Engineer: The target is a bacterial GIY-YIG nuclease family protein: MALKSEVILLTHRLKKSENLTKSEQFQTYQLYIKISHDLFLTIGQLGQFCFPAGLYIYTGSAKRSMDKRLTRHLAPNKKLRWHIDYLLNNPCAKIIDIKKYKATECQVNAGTNGRIIVPGFGASDCRAGCGSHLKYCSLQQEC

The starting nanobody is: DVQLQASGGGSVQAGGSLRLSCVASQNILGFYLMGWYRQVPGSQRERVALISPNGTDYAGSVEGRFTISRDNAKNSIYLQMNNLKPEDSAVYYCRALSDEEYWGQGTQVTVSS

Modelled complex:
Amino acid sequence: MALKSEVILLTHRLKKSENLTKSEQFQTYQLYIKISHDLFLTIGQLGQFCFPAGLYIYTGSAKRSMDKRLTRHLAPNKKLRWHIDYLLNNPCAKIIDIKKYKATECQVNAGTNGRIIVPGFGASDCRAGCGSHLKYCSLQQEC
Amino acid sequence: DVQLQASGGGSVQAGGSLRLSCVASQNILGFYLMGWYRQVPGSQRERVALISPNGTDYAGSVEGRFTISRDNAKNSIYLQMNNLKPEDSAVYYCRALSDEEYWGQGTQVTVSS
């Protein structure tokens, strides 16, 4: 039952994704991630980091298949490929909002306020000197 | 074009319960996120409860008292509100997020002391 429903969801979203990716309107997205408790996590080869509870904003991009990318971020049980996967694999990290932008990933990230907890997070291809594409806001800011 | 229809609001005494319903005009499995938000006059809408394939999330002020749930066959989400307090009084809106953002019309909840 649950697996069949998830297959129907993915099929329906993929059909809509094909229509929307031709619009060339959005190339960048942000995931608004609530971490409910202080965490200590290994992030791929970057090392181990303390994540204080609060709001995190992850900036990423997808050229063709934004809906497929966003659907993957929301899916349970995925292979750990990206830095963001190591964070979202923890049940205390929940995506609570998603925003899309026409501007480039580095432009959107540079305009995003917050503190860097994990240097190099999601920024291996960044030439803008962003430092990290994951920004931290404390719980009291509610960004 | 997606339409969301919220219902189930009303007036109750403090400590009472209400159940809100939000019916979508199409299959809700196609949304990234669905949830409930509330607004009092003069304030911004605030997130109350959220449901997605990633799980559920609640505002701290309602955690333990409110429960969001989903019925895929009826294309609906619900908000069970228990132990209601006067500060829960607001217009409650359901939201669905896909490639576009959709809001239902609000349903008023009034909790008297």

Where does it sit?

Analyst: Against the target's strand residues Lys34, Ala93 to Ile98 and Lys100, and nearby helical residues including Asp67, Leu70 and Leu74. Numbering is sequential along each chain, with no antibody scheme. All structures and binding outcomes here are computer predictions, not measurements.

Engineer: The first round makes Y32W and L33Y in CDR1. Tyr32 hydrogen-bonds to target Asp67 and touches Leu70, Leu74 and Ile98; Leu33 meets target Asp97.

Analyst: Computed binding goes down sharply, with no reliable placement for the nanobody. The larger rings may not fit.

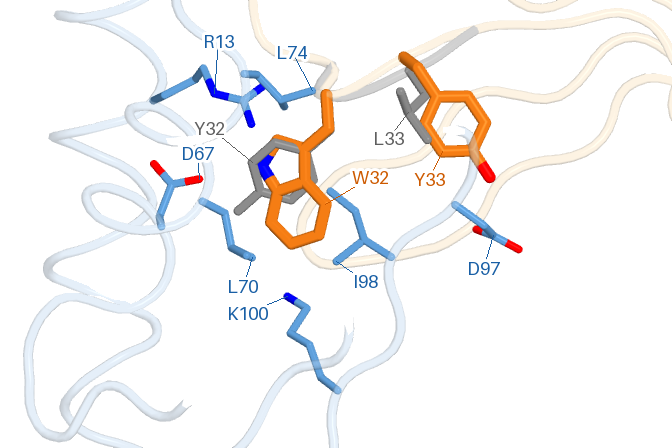
Y32W and L33Y overlaid on the earlier pose near target Asp67 and Asp97, with old side chains gray, new ones orange and target residues blue. In every panel, a dashed line is a polar contact in that particular model; a bond that most other predictions lack is treated as absent in the text.

Engineer: What about Y32M with P53A? That replaces the same tyrosine and a CDR2 proline grazing target Leu74 and Pro76.

Analyst: The modelled interaction gets weaker. Met32 keeps the helical contacts but loses target Ile98 and the hydrogen bond to Asp67, which may contribute. Ala53 has no steady partner.

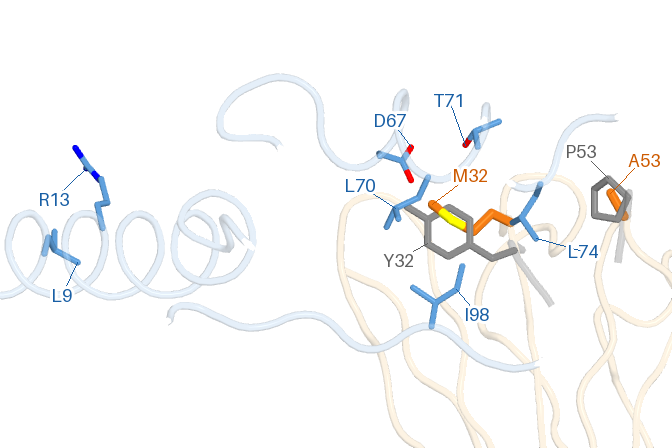
Y32M and P53A with target Asp67, Leu70 and Leu74.

Engineer: And G55R with D57L, in CDR2? Gly55 brushes target Lys94, while Asp57 touches target Ile96 and forms a salt bridge with Lys34.

Analyst: The pair is computed to be very unfavorable, leaving no dependable pose. Removing an acid and adding a positive charge near lysines is a plausible cause.

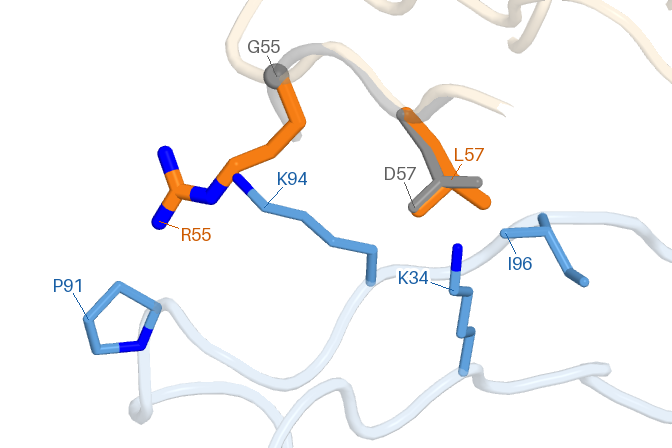
G55R and D57L overlaid on the earlier pose near target Lys34, Lys94 and Ile96.

Engineer: In CDR3, S98G and D99Y? Ser98 skims target Lys100. Asp99 forms a salt bridge with that lysine but lies near target Asp67.

Analyst: Computed binding goes up, making this the baseline, the design that further mutations build on. Tyr99 rests against target Met66 and Asp67, and its backbone hydrogen-bonds to Lys100. The pose shifts, and binder Tyr32 leaves target Asp67 and Leu70. Less charge repulsion and added ring packing may outweigh the lost bridge, though Gly98 could contribute.

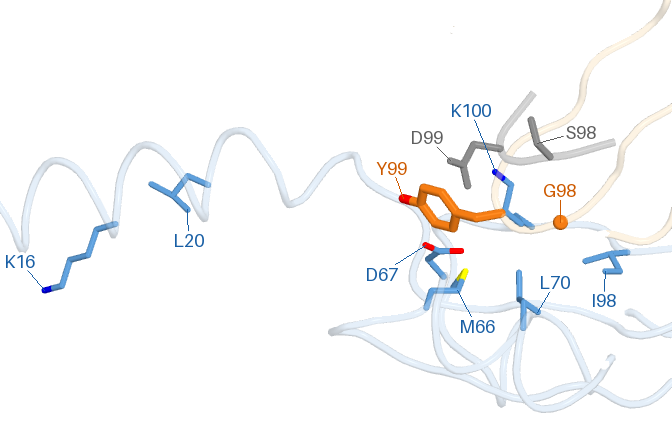
S98G and D99Y with target Met66, Asp67 and Lys100.

Engineer: Next come P53T and L97G. Pro53 still grazes target Leu74 and Pro76; Leu97, in CDR3, lies against target Asp97 and Ile98.

Analyst: The modelled interaction gets much weaker, and no trustworthy pose emerges. Losing leucine's packing and proline's rigidity may loosen both loops.

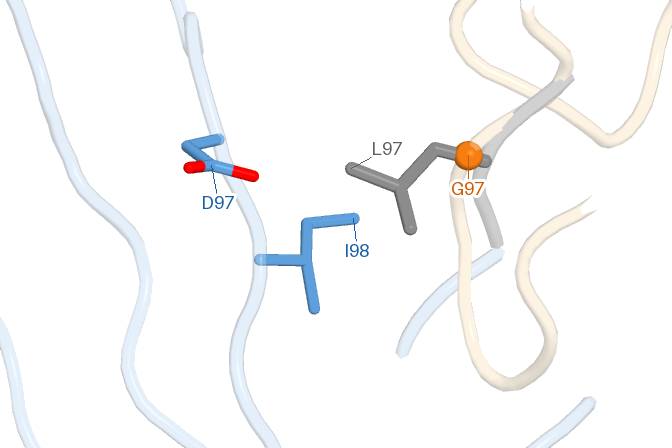
L97G overlaid on the earlier pose beside target Asp97 and Ile98.

Engineer: How about N54V and D57H? Asn54, in CDR2, touches target Pro76 and bonds through its own backbone to Lys94. Asp57 pairs with target Lys34.

Analyst: Computed binding goes far down. Val54 keeps target Pro76, and His57 touches target Lys34 and Ile96, but the hydrogen bond and salt bridge vanish. Packing alone seems a poor substitute.

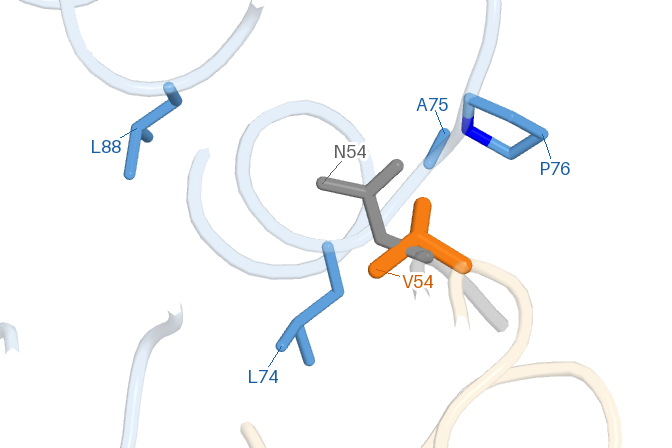
N54V with target Leu74, Pro76 and Leu88.

Engineer: Then L33I with N54Q? Leu33 now contacts target Leu74, Ile95 and Ile96, and Asn54 has target Pro76 and Lys94.

Analyst: Computed binding goes up sharply, and both mutations join the baseline. Ile33 sits against target Leu74, Ile95 and Ile98. Gln54 contacts target Leu74, Lys94 and Ile95 and hydrogen-bonds to the backbone of Ala93 and Ile95. Its extra methylene probably brings the amide within better reach of the strand, while isoleucine may suit the hydrophobic patch.

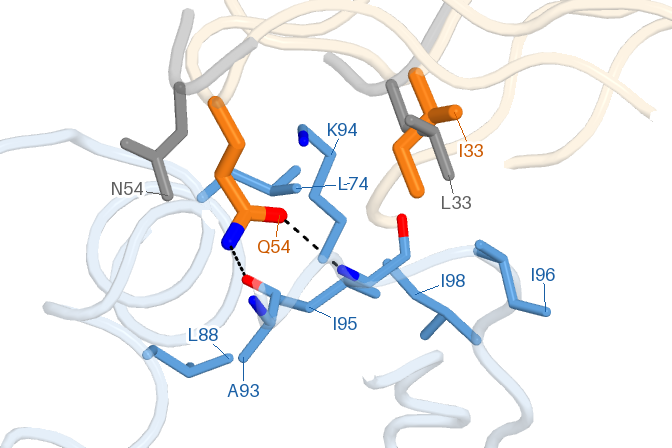
L33I and N54Q with target Leu74, Ala93, Ile95 and Ile98.

Engineer: What of L50V and Q54K? Leu50, in CDR2, leans on target Ile96, and Gln54 holds those backbone bonds.

Analyst: Together they are computed to be strongly unfavorable. Val50 still reaches target Ile96, but Lys54 bonds to the backbone of target Leu88 instead. Lysine cannot both donate and accept hydrogen bonds as an amide does, which may cost it the strand.

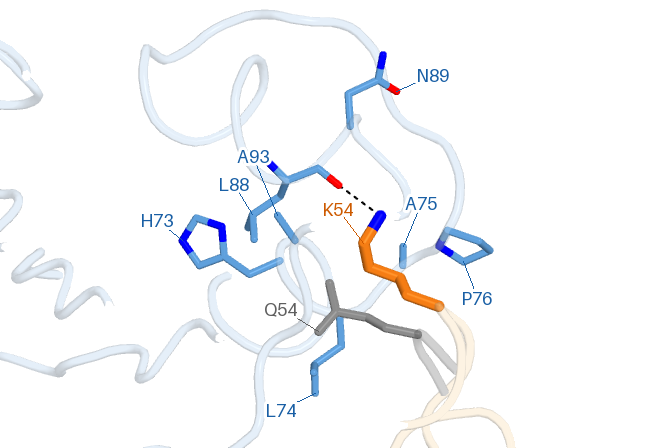
Q54K with target Leu74, Leu88 and Ala93.

Engineer: And L50E with P53R? Leu50 covers target Ile96, and Pro53 now rests on target Leu74.

Analyst: The modelled interaction gets far weaker, with no credible placement. Both mutations put charges against hydrophobic side chains, where shedding water is probably costly.

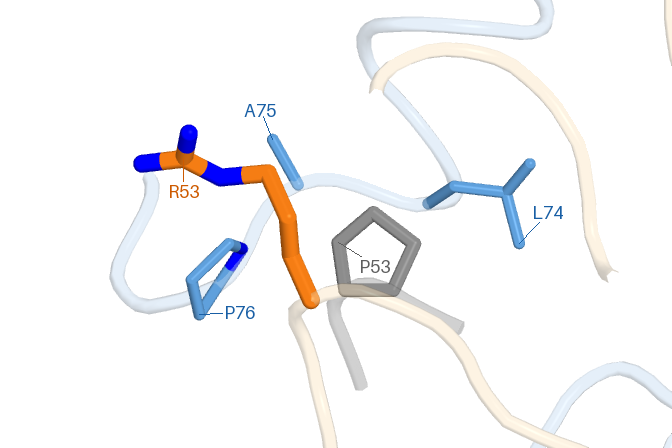
P53R overlaid on the earlier pose near target Leu74, Ala75 and Pro76.

Engineer: Q54N and Y99D restore starting residues. Gln54 bonds to the strand, while Tyr99 now contacts target Ser23, Met66, Asp67, Leu70 and Lys100. What happens?

Analyst: Computed binding goes down steeply. Asn54 only skims the target. Asp99 keeps the backbone bond to target Lys100 but loses most of the packing and puts a negative charge by Asp67. Shorter reach and repulsion may both matter.

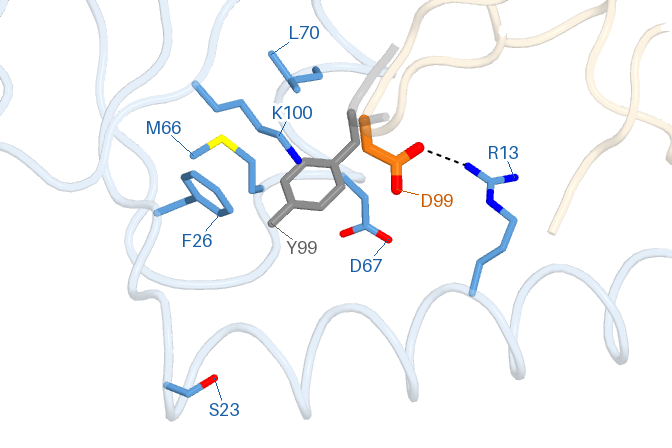
Y99D with target Met66, Asp67, Leu70 and Lys100.

Engineer: What about F31V and G98P? Phe31, in CDR1, lightly touches target Thr71 and Leu74, as Gly98 does target Leu70 and Ile98.

Analyst: This round is computed to be very unfavorable. Val31 stays peripheral and Pro98 meets target Ile98, but the pose shifts and binder Tyr99 loses its packing against target Met66, Leu70 and Lys100. Proline may bend the loop away from its earlier fit.

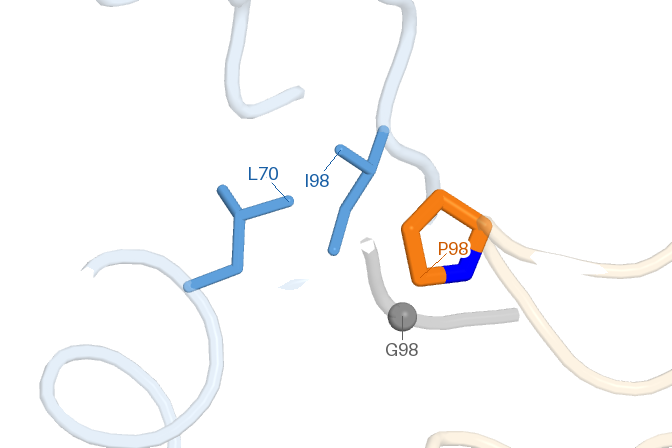
G98P near target Leu70 and Ile98, with the old binder overlaid on the new pose.

Engineer: Y58T and L97V? Tyr58, in CDR2, brushes target Lys34; Leu97 lies against target Asp97 and Ile98.

Analyst: Computed binding is about unchanged, so the baseline stays. Thr58 has no lasting contact, and Val97 only grazes the leucine's partners. Gains elsewhere, including a salt bridge from binder Glu100 to target Lys100, may compensate.

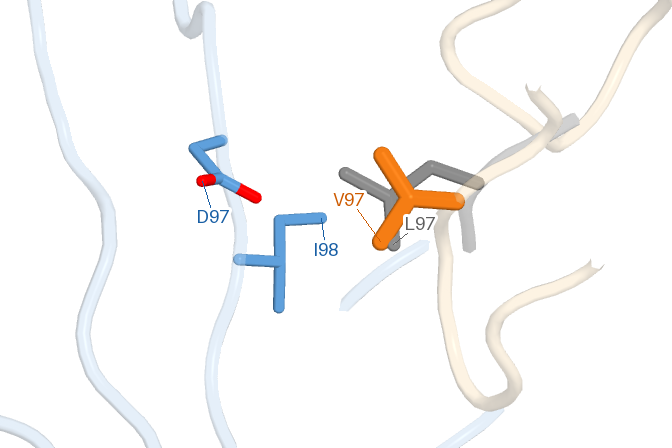
L97V with target Asp97 and Ile98.

Engineer: Now I33L with Y99D. Ile33 touches target Leu74, Ile95 and Ile98, and Tyr99 covers the patch around target Met66.

Analyst: The modelled interaction gets weaker. Leu33 touches just target Ile96, and Asp99 retains only its backbone bond, so lost packing is the likely cause. The drop is smaller than when Y99D comes with Q54N, suggesting that Gln54 matters more than Ile33.

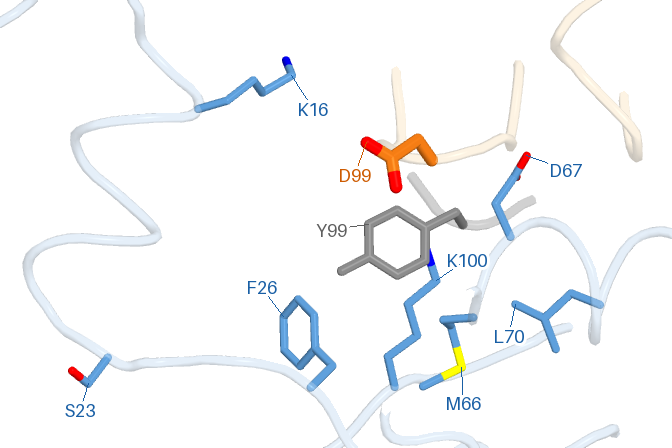
Y99D with target Ser23, Met66, Asp67 and Lys100.

Engineer: How do D57W and G98V fare? Asp57 pairs with target Lys34, and Gly98 skims target Leu70 and Ile98.

Analyst: Computed binding goes down. Trp57 spreads over target Lys34, Lys94 and Ile96, while Val98 finds no stable partner. The pose shifts, taking binder Ile33 off target Leu74 and Ile98. That movement or the missing salt bridge could be responsible.

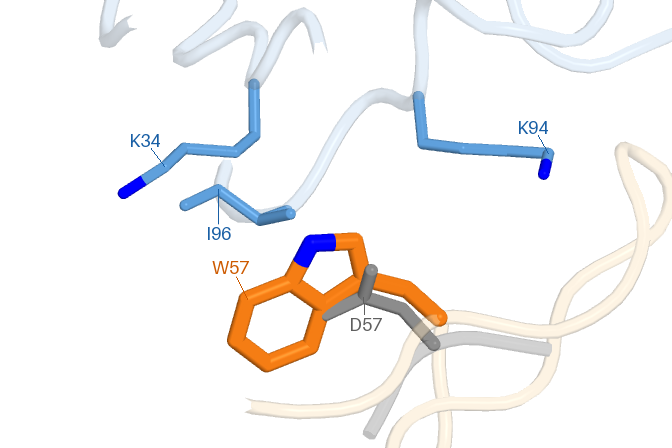
D57W with target Lys34, Lys94 and Ile96.

Engineer: And L97H with Y99G? Leu97 meets target Asp97 and Ile98, and Tyr99 lies across the Met66 patch.

Analyst: They are computed to be unfavorable. His97 touches target Ile98 and hydrogen-bonds to its backbone, but Gly99 keeps only the backbone bond to target Lys100. The pose shifts, again loosening binder Ile33. The new bond probably cannot replace the lost packing.

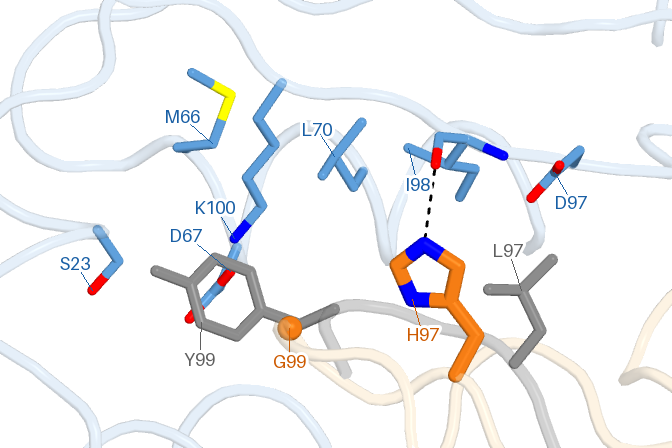
L97H and Y99G with target Met66, Ile98 and Lys100.

Engineer: What about P53M and Q54F? Pro53 rests on target Leu74, and Gln54 bonds to target Ala93 and Ile95.

Analyst: The modelled interaction gets much weaker, without a reliable pose. Phenylalanine's side chain cannot make those hydrogen bonds, and replacing proline may reshape the loop.

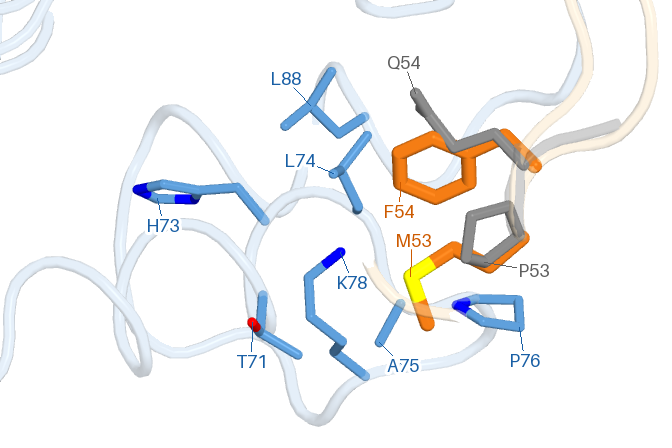
P53M and Q54F overlaid on the earlier pose near target Leu74, Pro76 and Leu88.

Engineer: Which design comes out best?

Analyst: The one carrying L33I, N54Q, S98G and D99Y. Its computed binding is far above the start's, and its interface is confidently predicted: DVQLQASGGGSVQAGGSLRLSCVASQNILGFYIMGWYRQVPGSQRERVALISPQGTDYAGSVEGRFTISRDNAKNSIYLQMNNLKPEDSAVYYCRALGYEEYWGQGTQVTVSS

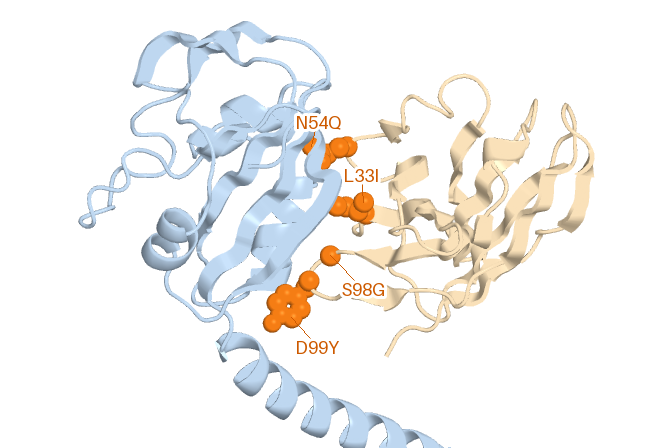
The whole final complex, with the target pale blue, the binder pale orange and side chains that differ from the start as orange spheres.

Engineer: So what does this target want from a binder?

Analyst: The predictions favor an amide at binder position 54 long enough to reach the backbone of target Ala93 and Ile95, and an uncharged aromatic at 99 across target Met66, Asp67 and Leu70. They favor aliphatic side chains at 33, against target Leu74, Ile95 and Ile98, and at 50, against target Ile96. Binder Asp57 pairs with target Lys34, and binder Arg95, never mutated here, with target Asp97. Binder Pro53 and Gly98 may preserve the loop shapes, while 97 appears to accept leucine or valine.

The predictions disfavor charges against the hydrophobic patches, an acid beside target Asp67, bulkier rings at binder 32 and 33, proline at 98, and losing the glutamine at 54 or the acid at 57. Because the mutations come in pairs, each single-position preference remains an inference.